# Tuning a minibinder against a winged helix-turn-helix regulator

The target was a bacterial winged helix-turn-helix transcriptional regulator.

Target sequence: MASALPADEVETLAQTFKALADETRLKILWALEKREMCVCDLAAMLGLTESAVSHQLRLLRNLQLVSNRRNGVVLYYRLTDNHVSQLINITLEHLRD

Starting binder: SAELERVKRQLREQEELAKAYDAELDEKEENGIKVPFEQYEADPEAWLEVDALLARVRELEAQ

This is the structural model for those sequences.
Amino acid sequence: MASALPADEVETLAQTFKALADETRLKILWALEKREMCVCDLAAMLGLTESAVSHQLRLLRNLQLVSNRRNGVVLYYRLTDNHVSQLINITLEHLRD
Amino acid sequence: SAELERVKRQLREQEELAKAYDAELDEKEENGIKVPFEQYEADPEAWLEVDALLARVRELEAQ
């Protein structure tokens, strides 16, 4: 138990929490927990421009919190896996106690 | 009006800045270069400022 987390894992973990410490990004992640959505759907739902949403999705994708797939000319986004959803929901469970 | 033209100039300058962030990120991603979190966060922040300036222009034009 004396070993420290490797530096690259500490850095990645910190970056993940920095990404989650933003209201717009949290709203995007919450929406994507429900279903896949394109940039236009997210923008309309959140009352933001497609530019604002697209650039937030770029950050989230780089940190592997979201993934996309192409359907024709449209990119649809989803949470990368169940762990992202679990992190959000367990944090919410704590806050609602 | 003078304020409208000033804000339009600010919008053009901010758009150029935001596009420069995009181009730098595109280049680094294409070349497999790791990008620090701060650079990824600066990009959407720059575009939020573009959106704010655009909204201000629309308000001034409606007067």
């Amino acid at each position: 138990m004396a070993s420290a987390l490797p530096a690259d894992e500490v850095e990645t973990l910190a970056q993940t929490f920095k990404a989650l410490a933003d209201e717009t990004r949290l709203k995007i992640l919450w929406a994507l927990e429900k279903r896949e959505m394109c940039v236009c759907d997210l923008a309309a739902m959140l009352g933001l421009t497609e530019s604002a949403v697209s650039h937030q999705l770029r950050l989230l994708r780089n940190l592997q919190l979201v993934s996309n797939r192409r359907n024709g000319v449209v990119l649809y986004y989803r949470l990368t896996d169940n762990h992202v959803s679990q992190l959000i929901n367990i944090t919410l469970e704590h806050l609602r106690d | 009006s003078a304020e409208l033209e000033r804000v339009k100039r600010q919008l053009r300058e901010q758009e150029e800045l935001a596009k420069a962030y995009d181009a730098e990120l595109d280049e680094k991603e294409e070349n497999g270069i790791k990008v620090p979190f701060e650079q990824y966060e600066a990009d959407p922040e720059a575009w939020l400022e573009v959106d704010a300036l655009l909204a201000r222009v629309r308000e001034l034009e409606a007067q």

The structures here were modeled, so every effect on binding is a prediction rather than a measurement.

## 1. p.Asp26Trp

The predicted binding call for p.Asp26Trp was a loss. The change replaced a small acidic side chain in the binder's first helix with a bulky aromatic one. Neither version settled into a reliable position on the target, so contacts could not explain the result. The starting design remained the baseline.

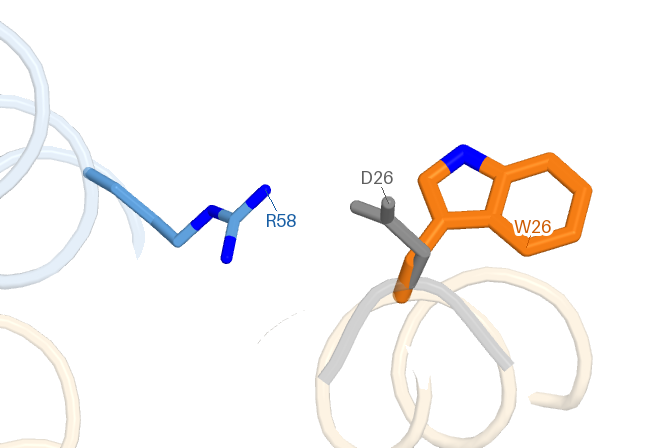
The p.Asp26Trp change near target Arg58, with the old side chain in gray, the new one in orange and target residues in blue. Only one of the repeated predictions is pictured each time, with dashes for its possible hydrogen bonds; the description keeps to bonds found in a majority of the models.

## 2. p.Pro44Ala

Relative to the baseline, p.Pro44Ala made the predicted interaction much stronger. The binder now docked convincingly, with Ala44, in its second helix, just brushing target His55 and Gln56. Such light contact seemed too little to explain the gain. Proline lacks the backbone NH needed for helical hydrogen bonding, so alanine may have helped the helix take a better shape. This design became the baseline.

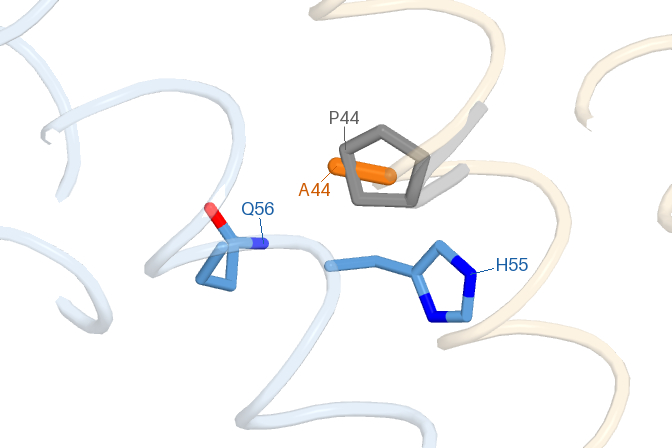
The p.Pro44Ala change beside target His55 and Gln56.

## 3. p.Asp51Glu

The binder was changed by p.Asp51Glu, and predicted binding was impaired. Asp51, in the second helix, had rested on target Thr49 and hydrogen-bonded to its side chain and backbone. The longer glutamate kept these interactions and reached target Leu48, but the binder's own Leu48 lost contact with that residue. That trade may have been unfavorable, and Asp51 stayed.

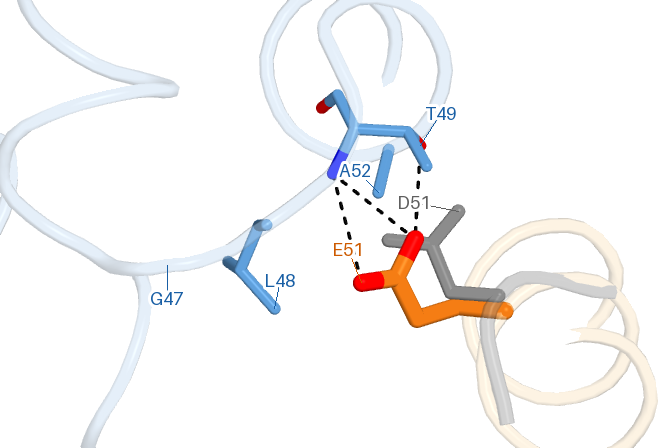
The p.Asp51Glu change with target Gly47, Leu48, Thr49 and Ala52.

## 4. p.Glu41Leu

For p.Glu41Leu, the computed call was a large gain. Glu41, in the second helix, had formed a salt bridge with target Arg25, whereas leucine only grazed Arg25 and Leu59. Binder Glu45 took over the salt bridge, while binder Ala44 settled against target Leu59 and made a backbone hydrogen bond to Gln56.

In exchange, binder Phe37 left target Ala19, binder Tyr40 lost its hydrogen bond to target Asn62, and the Leu48 residues of the two chains parted. The benefit probably came from a better seating of the whole helix. The change joined the baseline.

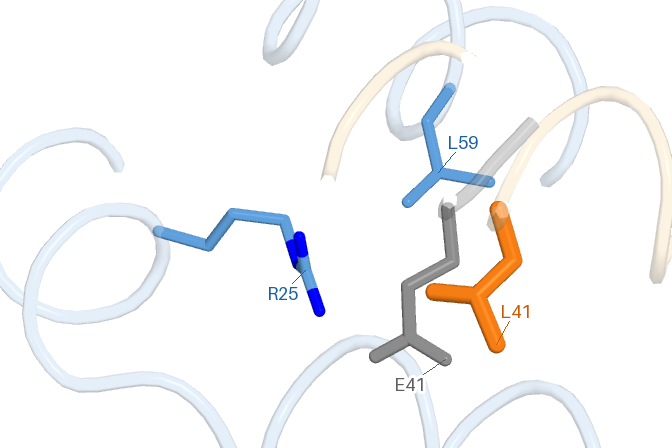
The p.Glu41Leu change near target Arg25 and Leu59.

## 5. p.Asp51Ser

With p.Asp51Ser, the modeled interaction was neither stronger nor weaker than the baseline's. Binder Asp51 had lain against target Leu48, Thr49 and Ala52 while hydrogen-bonding to Thr49. Serine kept only the bond to the Thr49 backbone, suggesting that the other contacts added little. The baseline was unchanged.

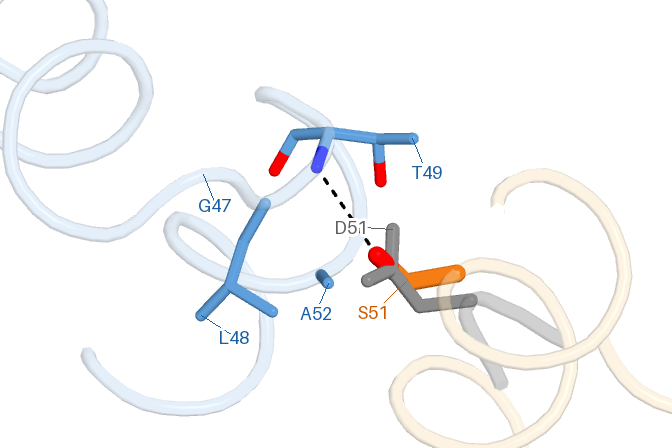
The p.Asp51Ser change with target Gly47, Leu48, Thr49 and Ala52.

## 6. p.Leu48Gln

The next change, p.Leu48Gln, sharply impaired predicted binding. Leu48, in the binder's second helix, had nestled against target Thr24 and Gln56. Glutamine stayed on Gln56 and hydrogen-bonded to target Asp22, but left Thr24. Binder Ala44 also stopped packing against Gln56, and binder Glu45 lost its salt bridge to target Arg25, though it escaped the like charge of Asp22. A new polar bond apparently could not replace leucine's nonpolar fit, and leucine was retained.

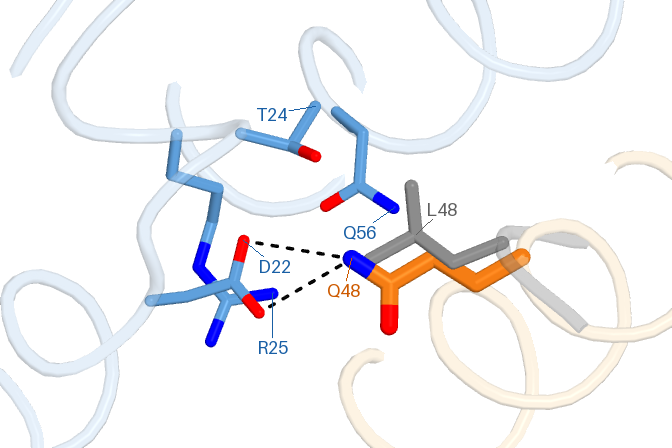
The p.Leu48Gln change among target Asp22, Thr24, Arg25 and Gln56.

## 7. p.Leu54Thr

The predicted call for p.Leu54Thr was essentially no change. Leu54, farther along the binder's second helix, had only skimmed target Thr49, and the smaller, more polar threonine made no lasting contact. The position seemed peripheral to the interface, and the baseline stood.

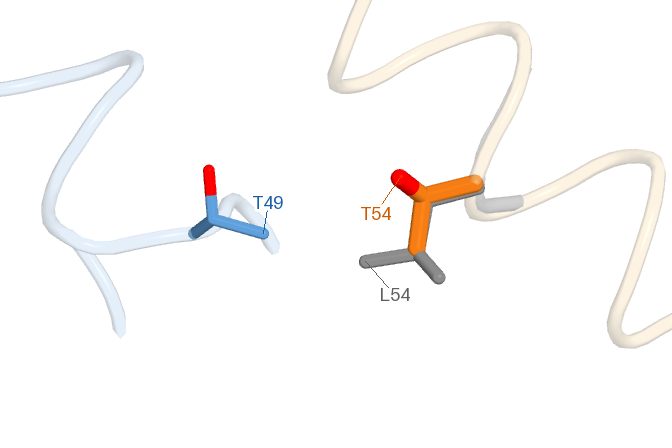
The p.Leu54Thr change near target Thr49.

## 8. p.Leu48His

Compared with the baseline, p.Leu48His made the modeled interaction much weaker. Where leucine had sat firmly against target Thr24 and Gln56, histidine made only glancing contact. Binder Ala44 lost its backbone hydrogen bond to Gln56 and its contact with target Leu59, and binder Asp51 came away from target Leu48. The flat, polar ring probably fitted poorly enough to unsettle its neighbors. The change was dropped.

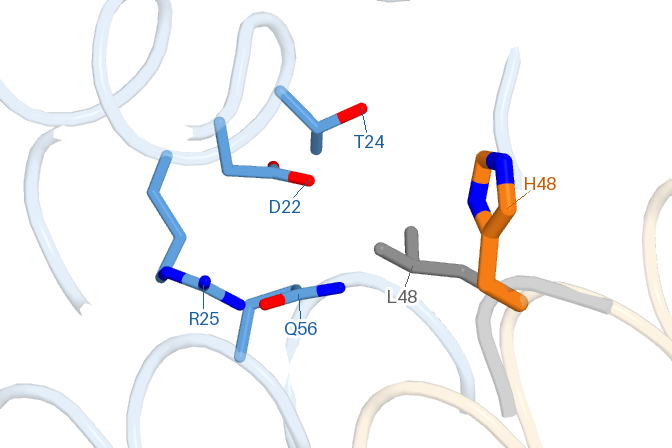
The p.Leu48His change among target Asp22, Thr24, Arg25 and Gln56.

## 9. p.Asp51Glu

The p.Asp51Glu change was made again, now with Leu41 present, and had no net effect on predicted binding. Glutamate preserved the hydrogen bonds to target Thr49 and the packing against target Leu48 and Ala52. It no longer packed against Thr49, nor did binder Ala44 against target Gln56. The contact between the two Leu48 residues, lost in step 3, was already absent, which may explain the milder result. Aspartate stayed.

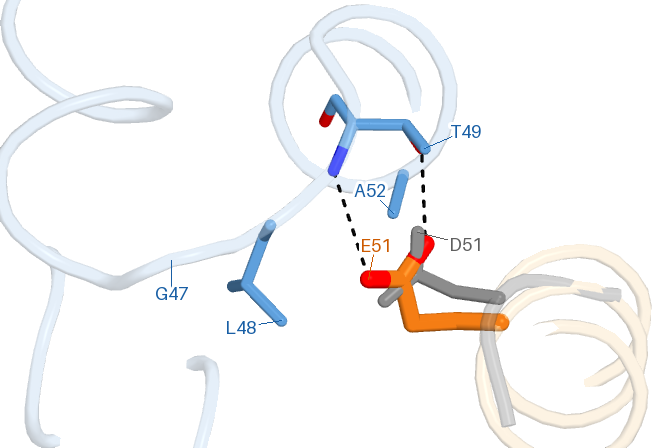
The p.Asp51Glu change with target Gly47, Leu48, Thr49 and Ala52.

## 10. p.Phe37Leu

The computed verdict on p.Phe37Leu was a large loss. Phe37, early in the binder's second helix, had lain against target Gln15, Lys18, Leu59 and Leu63, and leucine reached the same residues. However, binder Ala44 no longer packed against target Gln56, and the salt bridge from binder Glu45 to target Arg25 disappeared. The broad aromatic ring may have filled this patch better and held the helix in place. Phe37 was kept.

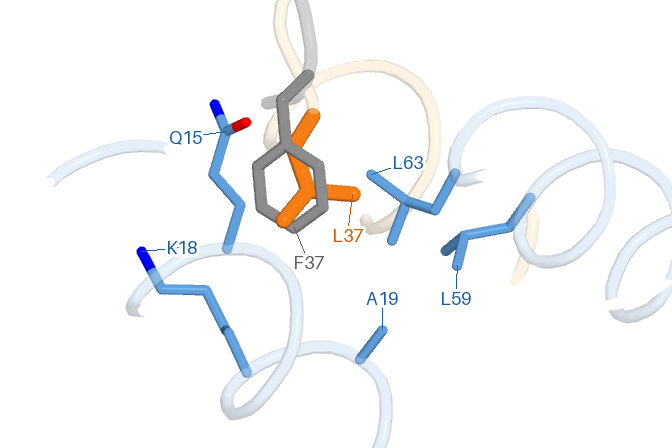
The p.Phe37Leu change with target Gln15, Lys18, Ala19, Leu59 and Leu63.

## 11. p.Trp47Met

Against the baseline, p.Trp47Met weakened the predicted interaction. Trp47, in the binder's second helix, had covered target Ser51 and His55 and hydrogen-bonded to the histidine. Methionine touched both and added target Ala52, but lost the hydrogen bond. Tryptophan's rigid ring and NH donor likely suited this polar surface better than a flexible chain did, and it remained.

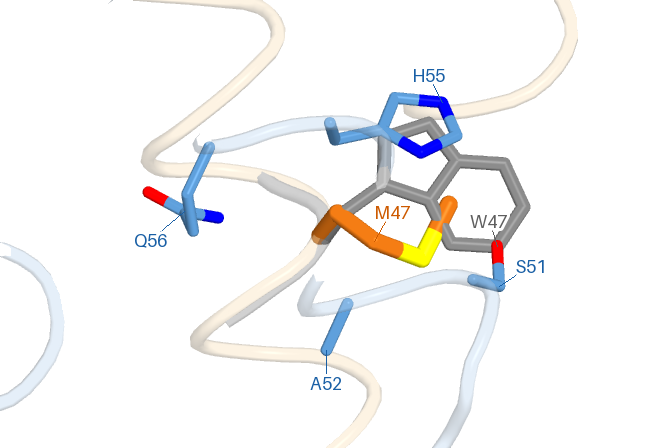
The p.Trp47Met change with target Ser51, Ala52, His55 and Gln56.

## 12. p.Asp22Ala

The binder received p.Asp22Ala, and predicted binding was enhanced. Asp22, in the binder's first helix, had leaned on target His55 and hydrogen-bonded to it. Alanine only brushed His55 and Arg58, while binder Asp43 took up both packing and hydrogen bonding with His55. The change may have eased crowding between acidic side chains, and alanine also favors helices. This became the new baseline.

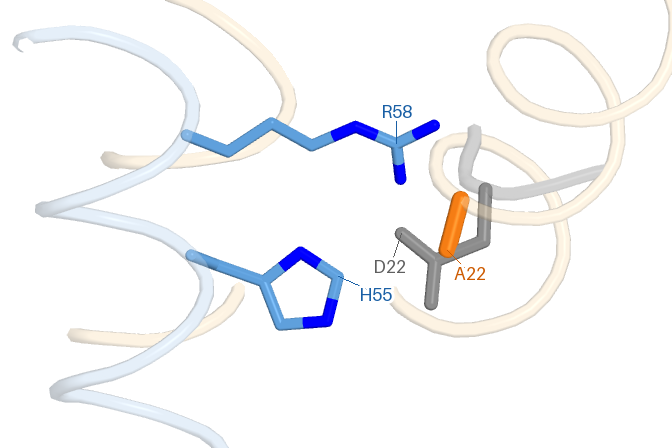
The p.Asp22Ala change near target His55 and Arg58.

## 13. p.Asp43Glu

The modeled call for p.Asp43Glu was a loss. Like aspartate, glutamate at this second-helix position contacted and hydrogen-bonded to target His55. It also reached target Arg58 and formed a salt bridge, while binder Ala44 stopped packing against target Gln56. These contacts did not clearly explain the decline, though a longer side chain costs more to hold still. Asp43 stayed.

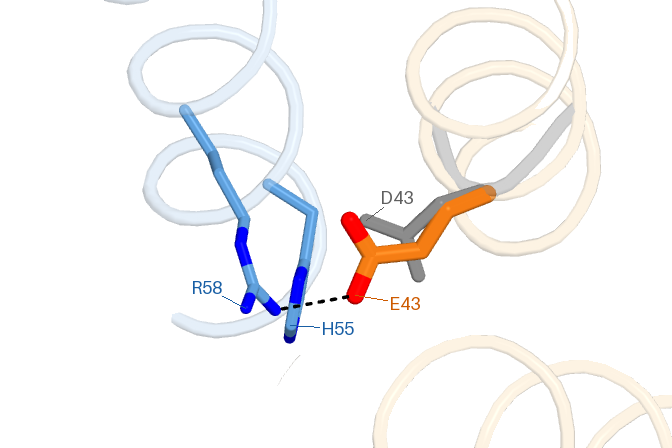
The p.Asp43Glu change beside target His55 and Arg58.

## 14. p.Asp51Ser

Relative to the baseline, now carrying Ala22, p.Asp51Ser left the predicted interaction about as strong. As in step 5, serine gave up the packing against target Leu48, Thr49 and Ala52 and the bond to the Thr49 side chain. The hydrogen bond to that residue's backbone again seemed sufficient. The change was not adopted.

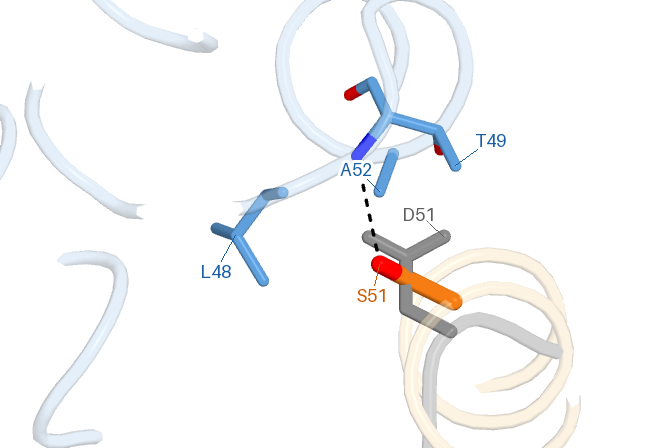
The p.Asp51Ser change with target Leu48, Thr49 and Ala52.

## 15. p.Leu25Gln

Introducing p.Leu25Gln impaired computed binding. Leu25, in the binder's first helix, had rested against target Arg58. Glutamine kept that contact and added a hydrogen bond. Arginine has a nonpolar stem beneath its charged tip, and leucine's cover may have been worth more than a bond that must compete with water. The baseline kept Leu25.

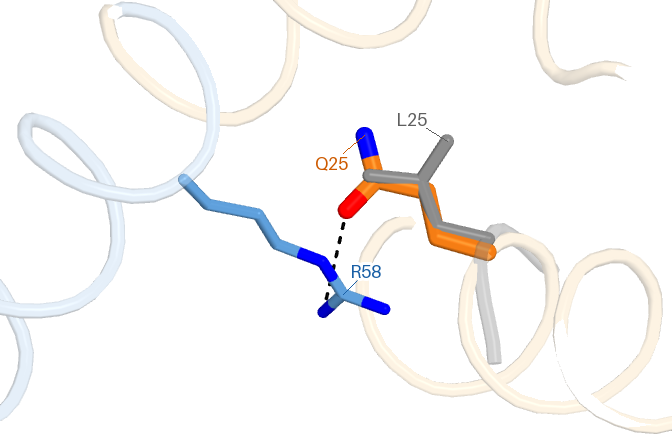
The p.Leu25Gln change beside target Arg58.

## 16. p.Asp43Thr

For p.Asp43Thr, the predicted call was no appreciable change. Threonine stayed against target His55 but lost aspartate's hydrogen bond. Meanwhile, binder Ala22, Leu41 and Trp47 gained packing against target His55, Leu59 and Ala52, respectively, which may have offset the missing bond. The baseline held.

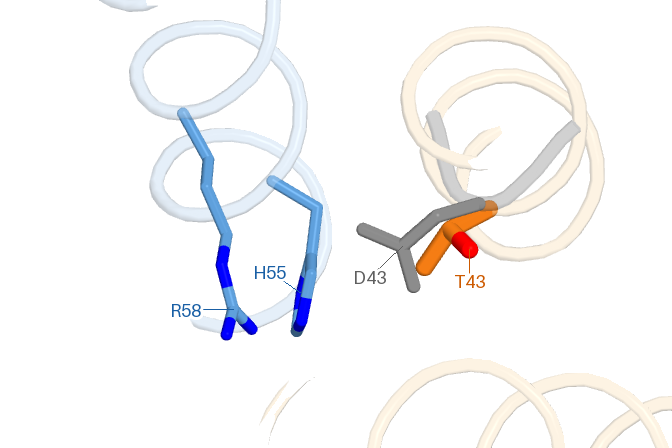
The p.Asp43Thr change near target His55 and Arg58.

## 17. p.Leu48Val

Compared with the baseline, p.Leu48Val made the predicted interaction much weaker. The shorter valine lost leucine's contact with target Thr24 and only just reached Gln56. Since valine is also nonpolar, this position apparently needed leucine's length and shape as well as its hydrophobicity. The change was discarded.

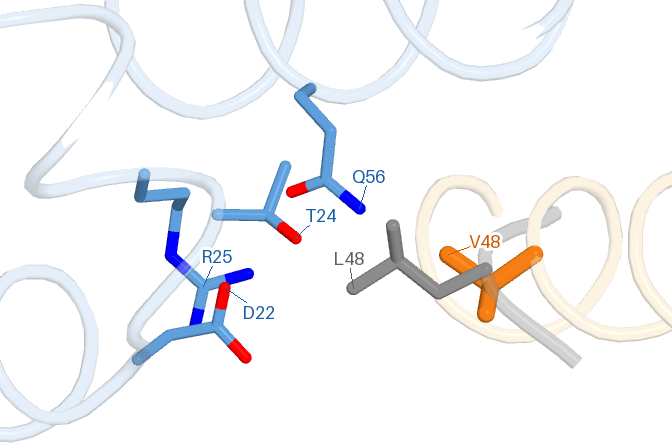
The p.Leu48Val change among target Asp22, Thr24, Arg25 and Gln56.

## What the predictions favored

The best design came from step 12 and carried p.Asp22Ala/p.Glu41Leu/p.Pro44Ala. It had a confidently modeled interface and was predicted to bind far better than the starting design.

Final binder: SAELERVKRQLREQEELAKAYAAELDEKEENGIKVPFEQYLADAEAWLEVDALLARVRELEAQ

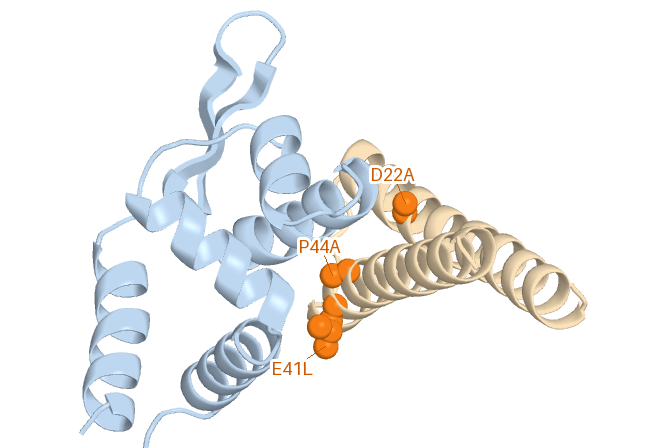
The whole final complex, with the target in pale blue, the binder in pale orange and the side chains that differ from the start as orange spheres.

The binder's second helix carried most of the interface. There, the predictions favored aromatic Phe37 against target Gln15, Lys18, Leu59 and Leu63, Trp47 hydrogen-bonded to target His55, and leucine at position 48 against target Thr24 and Gln56. They preferred small Ala44 close to target Gln56 and Leu59, and nonpolar Leu41, with binder Glu45 supplying the salt bridge to target Arg25. Binder Tyr40, never varied, lay against target Arg58, Leu59 and Asn62.

The first helix mainly engaged target Arg58, through nonpolar Leu25 and salt bridges from Asp26 and Glu29, and did better with alanine than aspartate at position 22. Elsewhere the binder had some freedom: aspartate or threonine at 43, leucine or threonine at 54, and at 51 a side chain able to hydrogen-bond to the backbone of target Thr49.

The predictions argued against proline at binder position 44, glutamate at 43 and, on weaker structural evidence, tryptophan at 26. Above all, they disfavored smaller or more polar replacements for Leu25, Phe37, Trp47 and Leu48, even those that brought a new hydrogen bond.